Engineer: The target is the CUB domain of mouse bone morphogenetic protein 1: CGGFLTKLNGSITSPGWPKEYPPNKNCIWQLVAPTQYRISLQFDFFETEGNDVCKYDFVEVRSGLTADSKLHGKFCGSEKPEVITSQYNNMRVEFKSDNTVSKKGFKAHFFS

The starting antibody Fv, with heavy (HC) and light (LC) chains each numbered sequentially, is: VH: QITLKESGPTLVKPTQTLTLTCTVSGFSLTNKYMHWIRQPPGKALEWLGVIRSVDNSYYNAAFMSRLTITKDNSKNQVVLTMNNMDPVDTATYYCARTAHDYNGFGYWGQGTLVTVSS VL: DIQMTQSPSSLSASVGDRVTITCKASQDIFNVLAWYQQKPGKAPKLLIYDATSRATGVPDRFSGSGYGTDFTFTISSLQPEDIATYFCQQMRGLEKTFGQGTKLEIK

Co-folded model of the target and the binder:
């Protein structure tokens, strides 16, 4: 799971989609578009184990390619996030699952 | 039941600072994007900005020099502050959020008309 | 930023007519477009999201189509209570921009 993606648009999913995601996964997608573009991420489905701080399972989105890039948001639970648009021509998406309760996960499309 | 309600002054003098409060109920503000939008009388809607957290906000470039949006999750309040008001800023001000699972504003406050005049 | 251009600016039609309103984005917004109804003195009401999906409780006569930059909103059979201003809005960009609106009147 994860990868370095340079297509103008495509899709990403939690591992095992459309089945429940496996425990103990850490998937990282690095999305890159030409410099004049911005990348948007739109969720078609979203369900992870959730709490107010997303301690266990989450999807984390950053404007940039590295773990130090500006955090756009960290998402968990059953409510789909709004469409997320990067402030740059790249975006980092991280999915993490812990060793407990798994849910169906997510399916998302990205556009440039 | 999700509700949003704008409150604050309805009359402001030019150059003064406007402060509007959006009080929400029926959901937790924690981790929610909250938007401010305004509509001058008889004109189009203008999106002002959005906040999810202090580190996760974005403002309309035309207003960003005088606009601040803050959020107090424990009080269920989102606050719009706009400095240096001018008569052209006369408008109905709305707070809004997306409907659950939709990319569209399904929940709006009733709006509050703010008139800027001497 | 992404500009939304809506046409016509006003429209007059009879009860039962098919009404069509168009919206054009200055940049590709994929399907991330919403349509709203606003009656005088009221907040906007979401009718269509993601270009084609009806919001909960919205009658079947309201529909949307389009993808990319060109979008269409249709009322299949105009009813008297549909007198309102209708506008589109994109949510792809960092700034969420609205069309200027279409005032719909009944003849």
């Amino acid at each position: 799971c994860g990868g370095f993606l340079t297509k103008l648009n495509g899709s990403i999913t939690s591992p095992g989609w459309p089945k429940e995601y496996p425990p103990n996964k850490n998937c990282i997608w690095q999305l890159v578009a030409p410099t004049q573009y911005r990348i948007s991420l739109q969720f078609d489905f979203f369900e992870t184990e959730g709490n107010d701080v997303c301690k266990y399972d989450f999807v984390e989105v950053r404007s940039g390619l590295t773990a130090d890039s500006k955090l756009h948001g960290k998402f968990c639970g059953s409510e789909k996030p709004e469409v997320i648009t990067s402030q740059y021509n790249n975006m980092r998406v991280e999915f993490k699952s812990d060793n407990t309760v798994s849910k169906k996960g997510f399916k998302a499309h990205f556009f440039s | 039941q999700i509700t949003l309600k704008e409150s604050g002054p309805t009359l402001v003098k030019p150059t003064q600072t406007l402060t509007l409060t959006c009080t929400v109920s029926g959901f937790s503000l924690t981790n929610k994007y909250m938007h401010w939008i305004r509509q001058p009388p008889g004109k189009a809607l203008e999106w002002l900005g959005v906040i999810r957290s202090v580190d996760n906000s974005y403002y309309n470039a035309a207003f960003m020099s005088r606009l601040t949006i803050t959020k107090d999750n424990s009080k269920n309040q989102v606050v719009l502050t706009m400095n240096n008001m001018d008569p052209v800023d006369t408008a109905t001000y709305y707070c809004a959020r997306t409907a659950h699972d939709y990319n569209g504003f399904g929940y709006w406050g009733q709006g509050t008309l703010v008139t800027v005049s001497s | 930023d992404i500009q939304m251009t809506q046409s016509p600016s006003s429209l007059s039609a009879s009860v039962g007519d098919r009404v069509t309103i168009t919206c054009k984005a200055s940049q590709d917004i994929f399907n991330v477009l919403a349509w709203y109804q606003q009656k005088p003195g009221k907040a906007p009401k979401l009718l269509i999201y993601d270009a084609t999906s009806r919001a909960t409780g919205v009658p079947d006569r309201f529909s949307g189509s389009g993808y990319g930059t060109d979008f269409t909103f249709t009322i299949s059979s105009l009813q008297p209570e549909d007198i309102a201003t209708y506008f589109c809005q994109q949510m792809r960009g960092l700034e969420k921009t609205f069309g200027q609106g279409t005032k719909l009147e009944i003849k």

Analyst: All structures and binding outcomes here are predicted rather than measured.

Engineer: Does LC N31V weaken the interaction with the target?

Analyst: Yes, predicted binding falls sharply. LC N31, in CDR-L1, hydrogen-bonds to target Q42. Valine cannot make that side-chain bond, which may explain the loss, though the variant has no reliable pose to inspect.

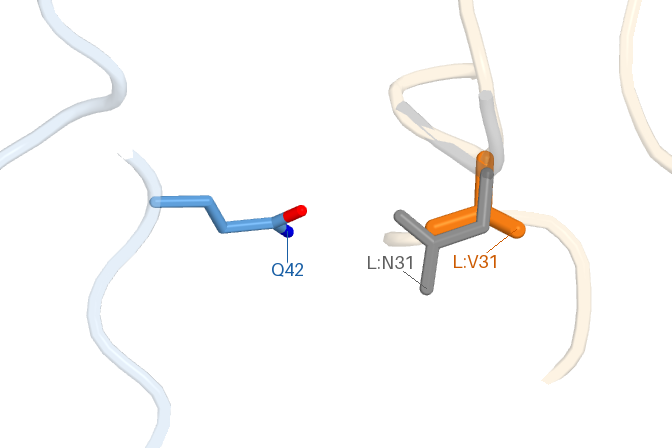
LC N31V beside target Q42, with the old side chain gray, the new one orange and the target blue. Only one of the repeated predictions is pictured each time, with dashes for its possible hydrogen bonds; the description keeps to bonds found in a majority of the models.

Engineer: Should HC R97S with HC N103Y be avoided?

Analyst: Yes, predicted binding drops steeply. In CDR-H3, R97 forms a salt bridge with target E79, and N103 hydrogen-bonds to the backbone of target V83. Lost charge or added bulk could be responsible, but the variant cannot be placed with confidence.

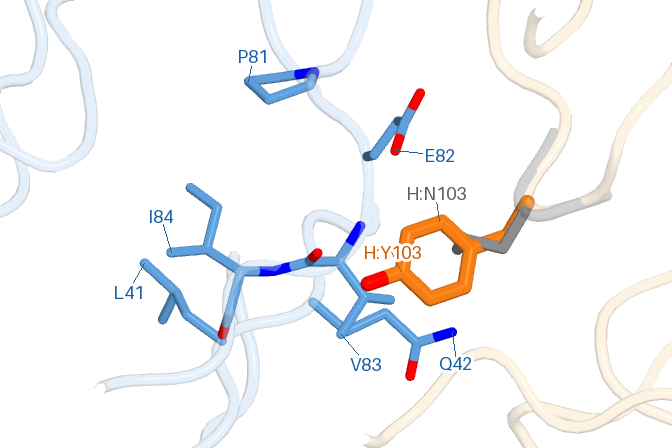
HC N103Y, overlaid on the earlier pose, near target Q42, E82 and V83.

Engineer: Up, down or flat: how does HC K32L with LC N31I affect binding?

Analyst: Far down, in the prediction. These hydrophobic side chains can replace neither HC K32's salt bridge to target E79 nor LC N31's hydrogen bond to target Q42. No dependable pose emerges, and each substitution's share is unclear.

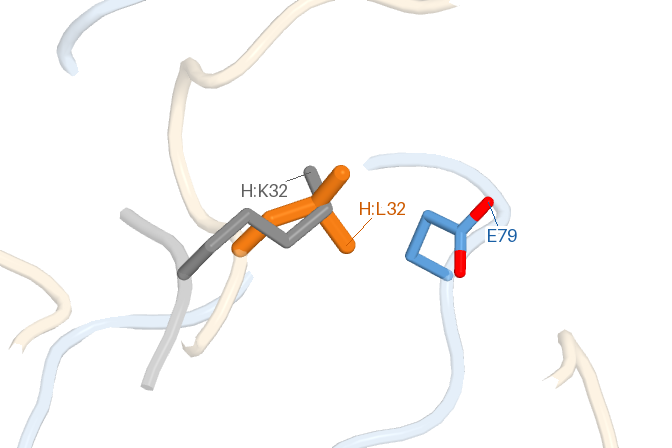
HC K32L beside target E79.

Engineer: Does HC H100F with LC M91I weaken the interaction?

Analyst: No, the modelled interaction is essentially unaffected. HC F100 keeps histidine's packing against target E79 and adds target S78, so either ring seems acceptable. LC position 91 only grazes the target before and after.

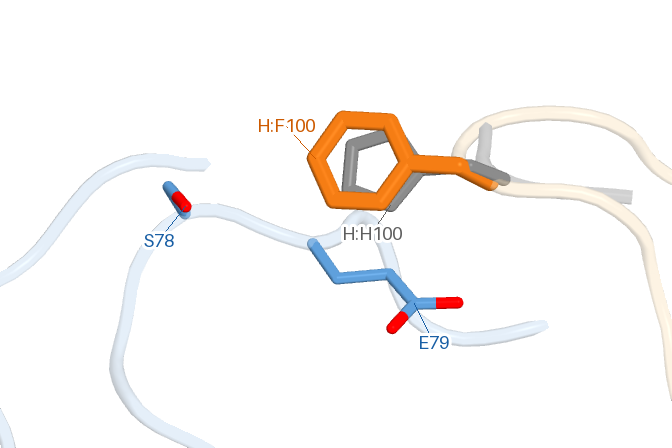
HC H100F beside target S78 and E79.

Engineer: Should HC N103Q be avoided?

Analyst: Not necessarily; it's predicted to be neutral. The longer amide keeps the hydrogen bond to target V83's backbone and adds packing against target E82 without evident benefit. The starting design remains the running best.

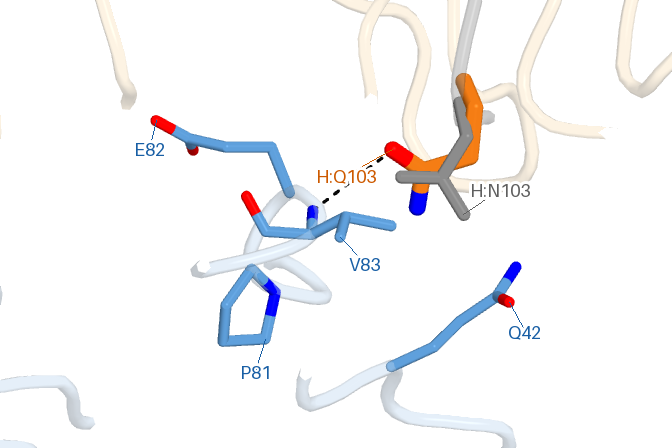
HC N103Q near target Q42, P81, E82 and V83.

Engineer: Up, down or flat for LC F30N with LC D50N?

Analyst: Down, by a large computed margin, with no trustworthy pose. The pair removes LC F30's aromatic ring from target F111 and the charge from LC D50, which hydrogen-bonds to target Q42. Either loss could matter.

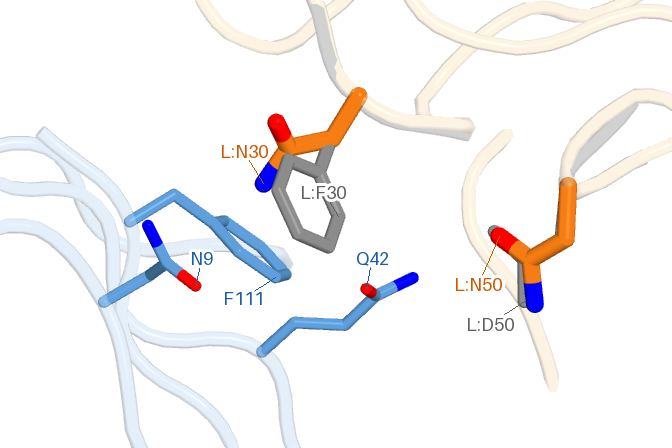
LC F30N and LC D50N, overlaid on the earlier pose, near target N9, Q42 and F111.

Engineer: Does HC R52Y with HC D101N weaken the interaction?

Analyst: No, the predicted interaction tightens, and this becomes the running best. In CDR-H2, Y52 keeps arginine's hydrogen bond to the backbone of target K74 but lies against target H72 and G73 instead of F75. HC N56 gains a bond to target L71's backbone, while HC N101 retains aspartate's contacts with target K80. The contact changes center on CDR-H2, but neither substitution can take sole credit.

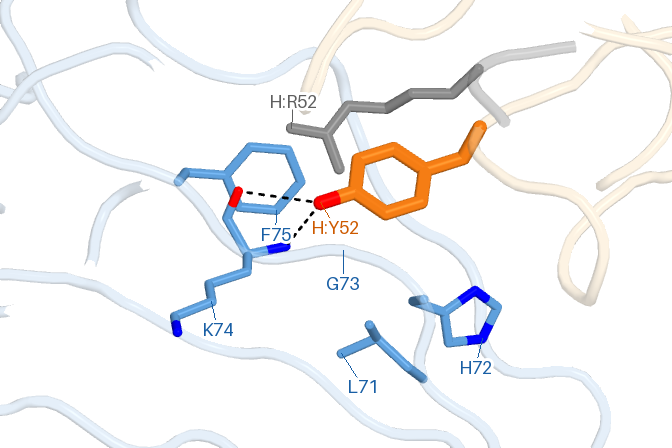
HC R52Y beside target L71 through F75.

Engineer: Should HC Y52H with HC N103Y be avoided?

Analyst: Yes, predicted binding drops. HC H52 touches target F75 but loses the bond to target K74, and HC Y33 and N56 lose bonds to the same strand. HC Y103 reaches more residues, yet bonds to the backbone of target F43 and P81 instead of V83. Its bulk may shift the binder away from that strand.

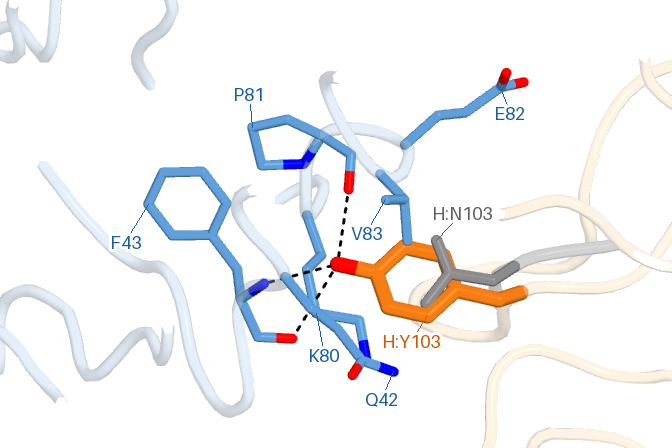
HC N103Y among target Q42, F43 and K80 through V83.

Engineer: Up, down or flat for HC Y33K with HC N103Y?

Analyst: Sharply down, as modelled. In CDR-H1, Y33 bonds to target H72's backbone and packs against target F75 and E82; lysine keeps only the E82 contact. HC Y103 again lacks the bond to target V83, so both substitutions may contribute.

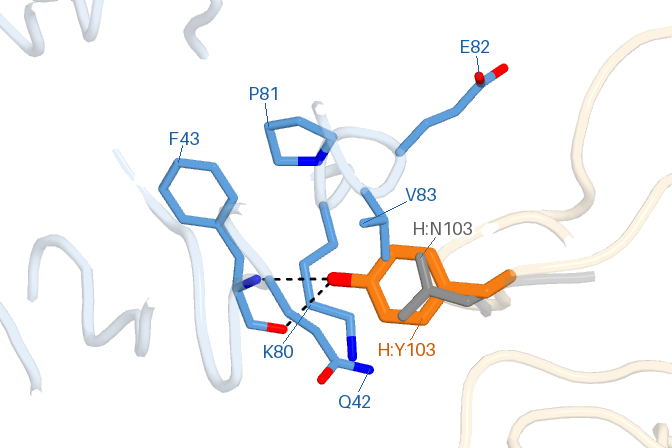
HC N103Y near target Q42, F43, E82 and V83.

Engineer: Does HC Y52H alone weaken the interaction?

Analyst: No, predicted binding is essentially unchanged, and tyrosine stays. Histidine keeps only the packing against target G73, so the bond to target K74 appears dispensable. This points to HC N103Y, alone or in combination, as the problem when the two are paired.

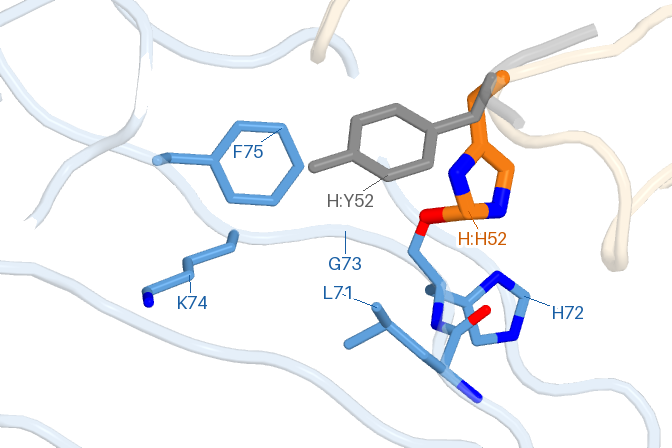
HC Y52H beside target L71 through F75.

Engineer: Should HC N56S be avoided?

Analyst: No, it boosts predicted binding and joins the running best. This CDR-H2 serine keeps the hydrogen bonds to the backbone of target L71 and H72, and takes over packing against H72 from HC Y52. A shorter polar side chain may fit more snugly against this strand.

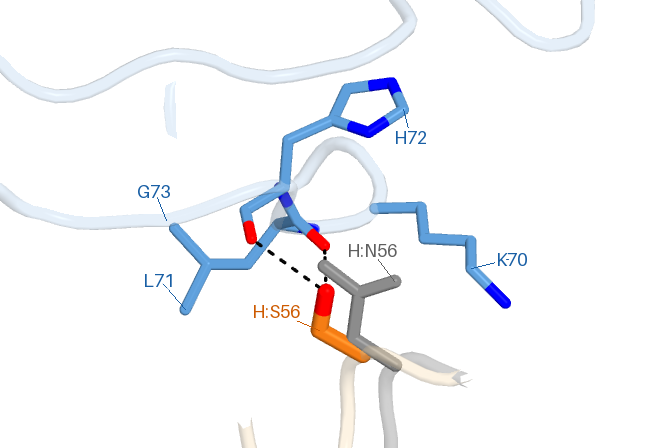
HC N56S beside target K70 through G73.

Engineer: Up, down or flat for HC T30I with HC M34I?

Analyst: Down, by prediction. In CDR-H1, I30 presses against target D52, which threonine only brushes, while position 34 has no consistent target contact either way. Despite some gains elsewhere, HC Y52 and S56 lose their bonds to the backbone of target K74 and H72. A branched residue at HC 34 might shift the loops, but its effect is not isolated.

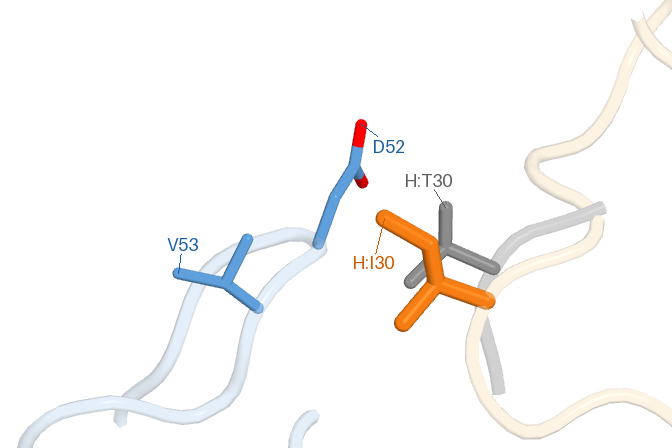
HC T30I beside target D52 and V53.

Engineer: Does LC M91L weaken the interaction?

Analyst: No, the computed interaction hardly changes. This CDR-L3 methionine skims target E82 and V83, and leucine skims only V83. As with isoleucine, a similar hydrophobic residue seems tolerated at this marginal contact.

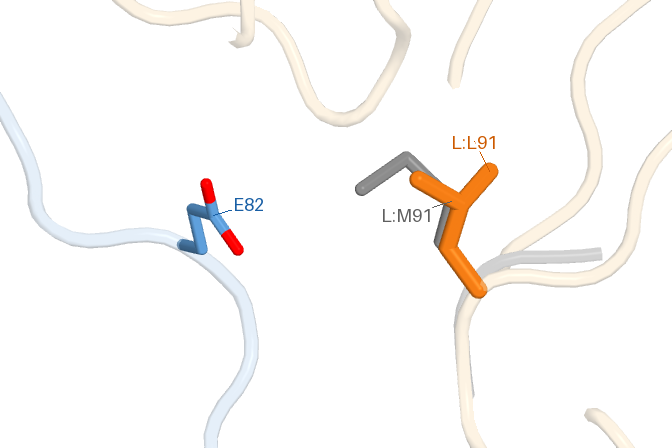
LC M91L near target E82.

Engineer: Should HC T30R be avoided?

Analyst: Not necessarily; the prediction is neutral. Arginine turns a glancing contact into packing against target D52 and V53, without forming a salt bridge. Neither variant at HC 30 suggests a reward for more contact with this loop.

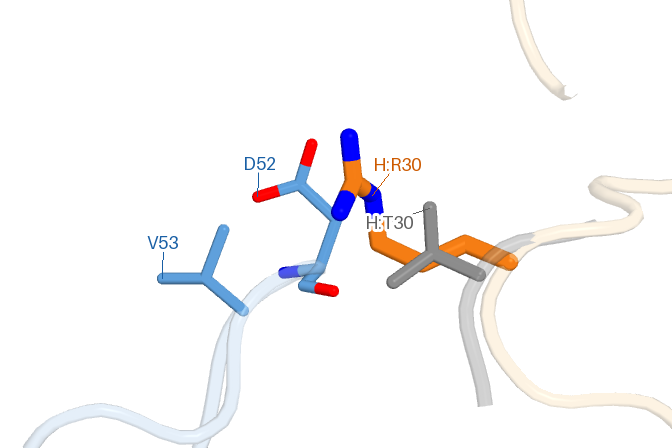
HC T30R beside target D52 and V53.

Engineer: Up, down or flat for HC S57A?

Analyst: Flat, as predicted. The CDR-H2 serine scarcely meets target K70, whereas alanine hydrogen-bonds to it through its own backbone, and HC Y58 gains a bond to target L71's backbone. The contacts don't explain why no gain follows.

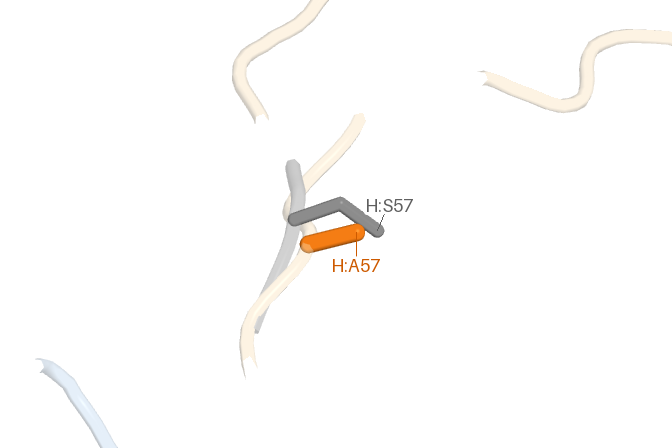
HC S57A, with no target residue close enough to draw.

Engineer: Does HC N103Q weaken the interaction in the current running best?

Analyst: No, predicted binding is again about the same. Glutamine preserves the bond to target V83's backbone, adds one to target P81's, and packs against target E82 and V83. Either amide appears sufficient, and asparagine stays.

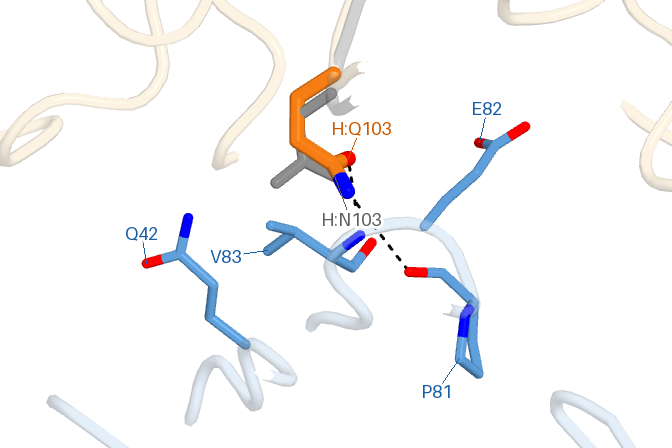
HC N103Q near target Q42, P81, E82 and V83.

Engineer: Which design is best overall?

Analyst: The one carrying HC R52Y, N56S and D101N. Its predicted binding is far better than the starting design's, with moderate confidence in the interface: VH: QITLKESGPTLVKPTQTLTLTCTVSGFSLTNKYMHWIRQPPGKALEWLGVIYSVDSSYYNAAFMSRLTITKDNSKNQVVLTMNNMDPVDTATYYCARTAHNYNGFGYWGQGTLVTVSS VL: DIQMTQSPSSLSASVGDRVTITCKASQDIFNVLAWYQQKPGKAPKLLIYDATSRATGVPDRFSGSGYGTDFTFTISSLQPEDIATYFCQQMRGLEKTFGQGTKLEIK

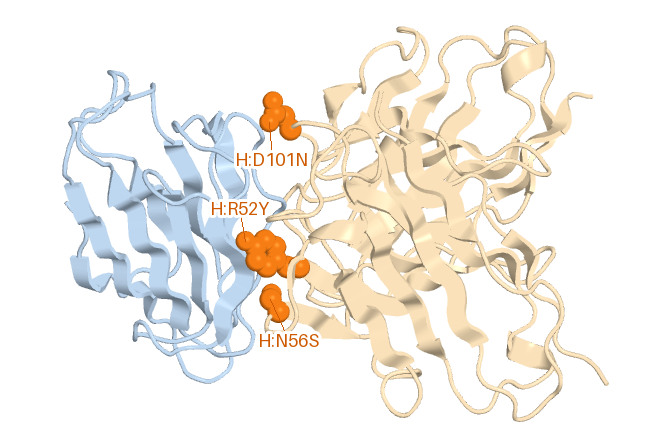
The final complex, with the target pale blue, the binder pale orange and the substituted side chains as orange spheres.

Engineer: What does this target want from a binder?

Analyst: The predictions favor polar side chains that reach the target's backbone: a small serine at HC 56 for target L71 and H72, and an amide at HC 103 for target V83. They also favor tyrosine or histidine at HC 52 against target G73, together with HC N101 at target K80.

They favor keeping positive HC K32 and R97 beside target E79, aromatic HC Y33 and LC F30 on target F75 and F111, and LC N31's amide at target Q42, although only LC N31 is tested alone. HC H35 bonds to target E82, and LC R92 to target R38, S40 and T85, but neither is varied.

They disfavor hydrophobic replacements at LC 31, tyrosine at HC 103 in the combinations tried, and HC T30I paired with M34I. Extra contacts alone often leave predicted binding unchanged.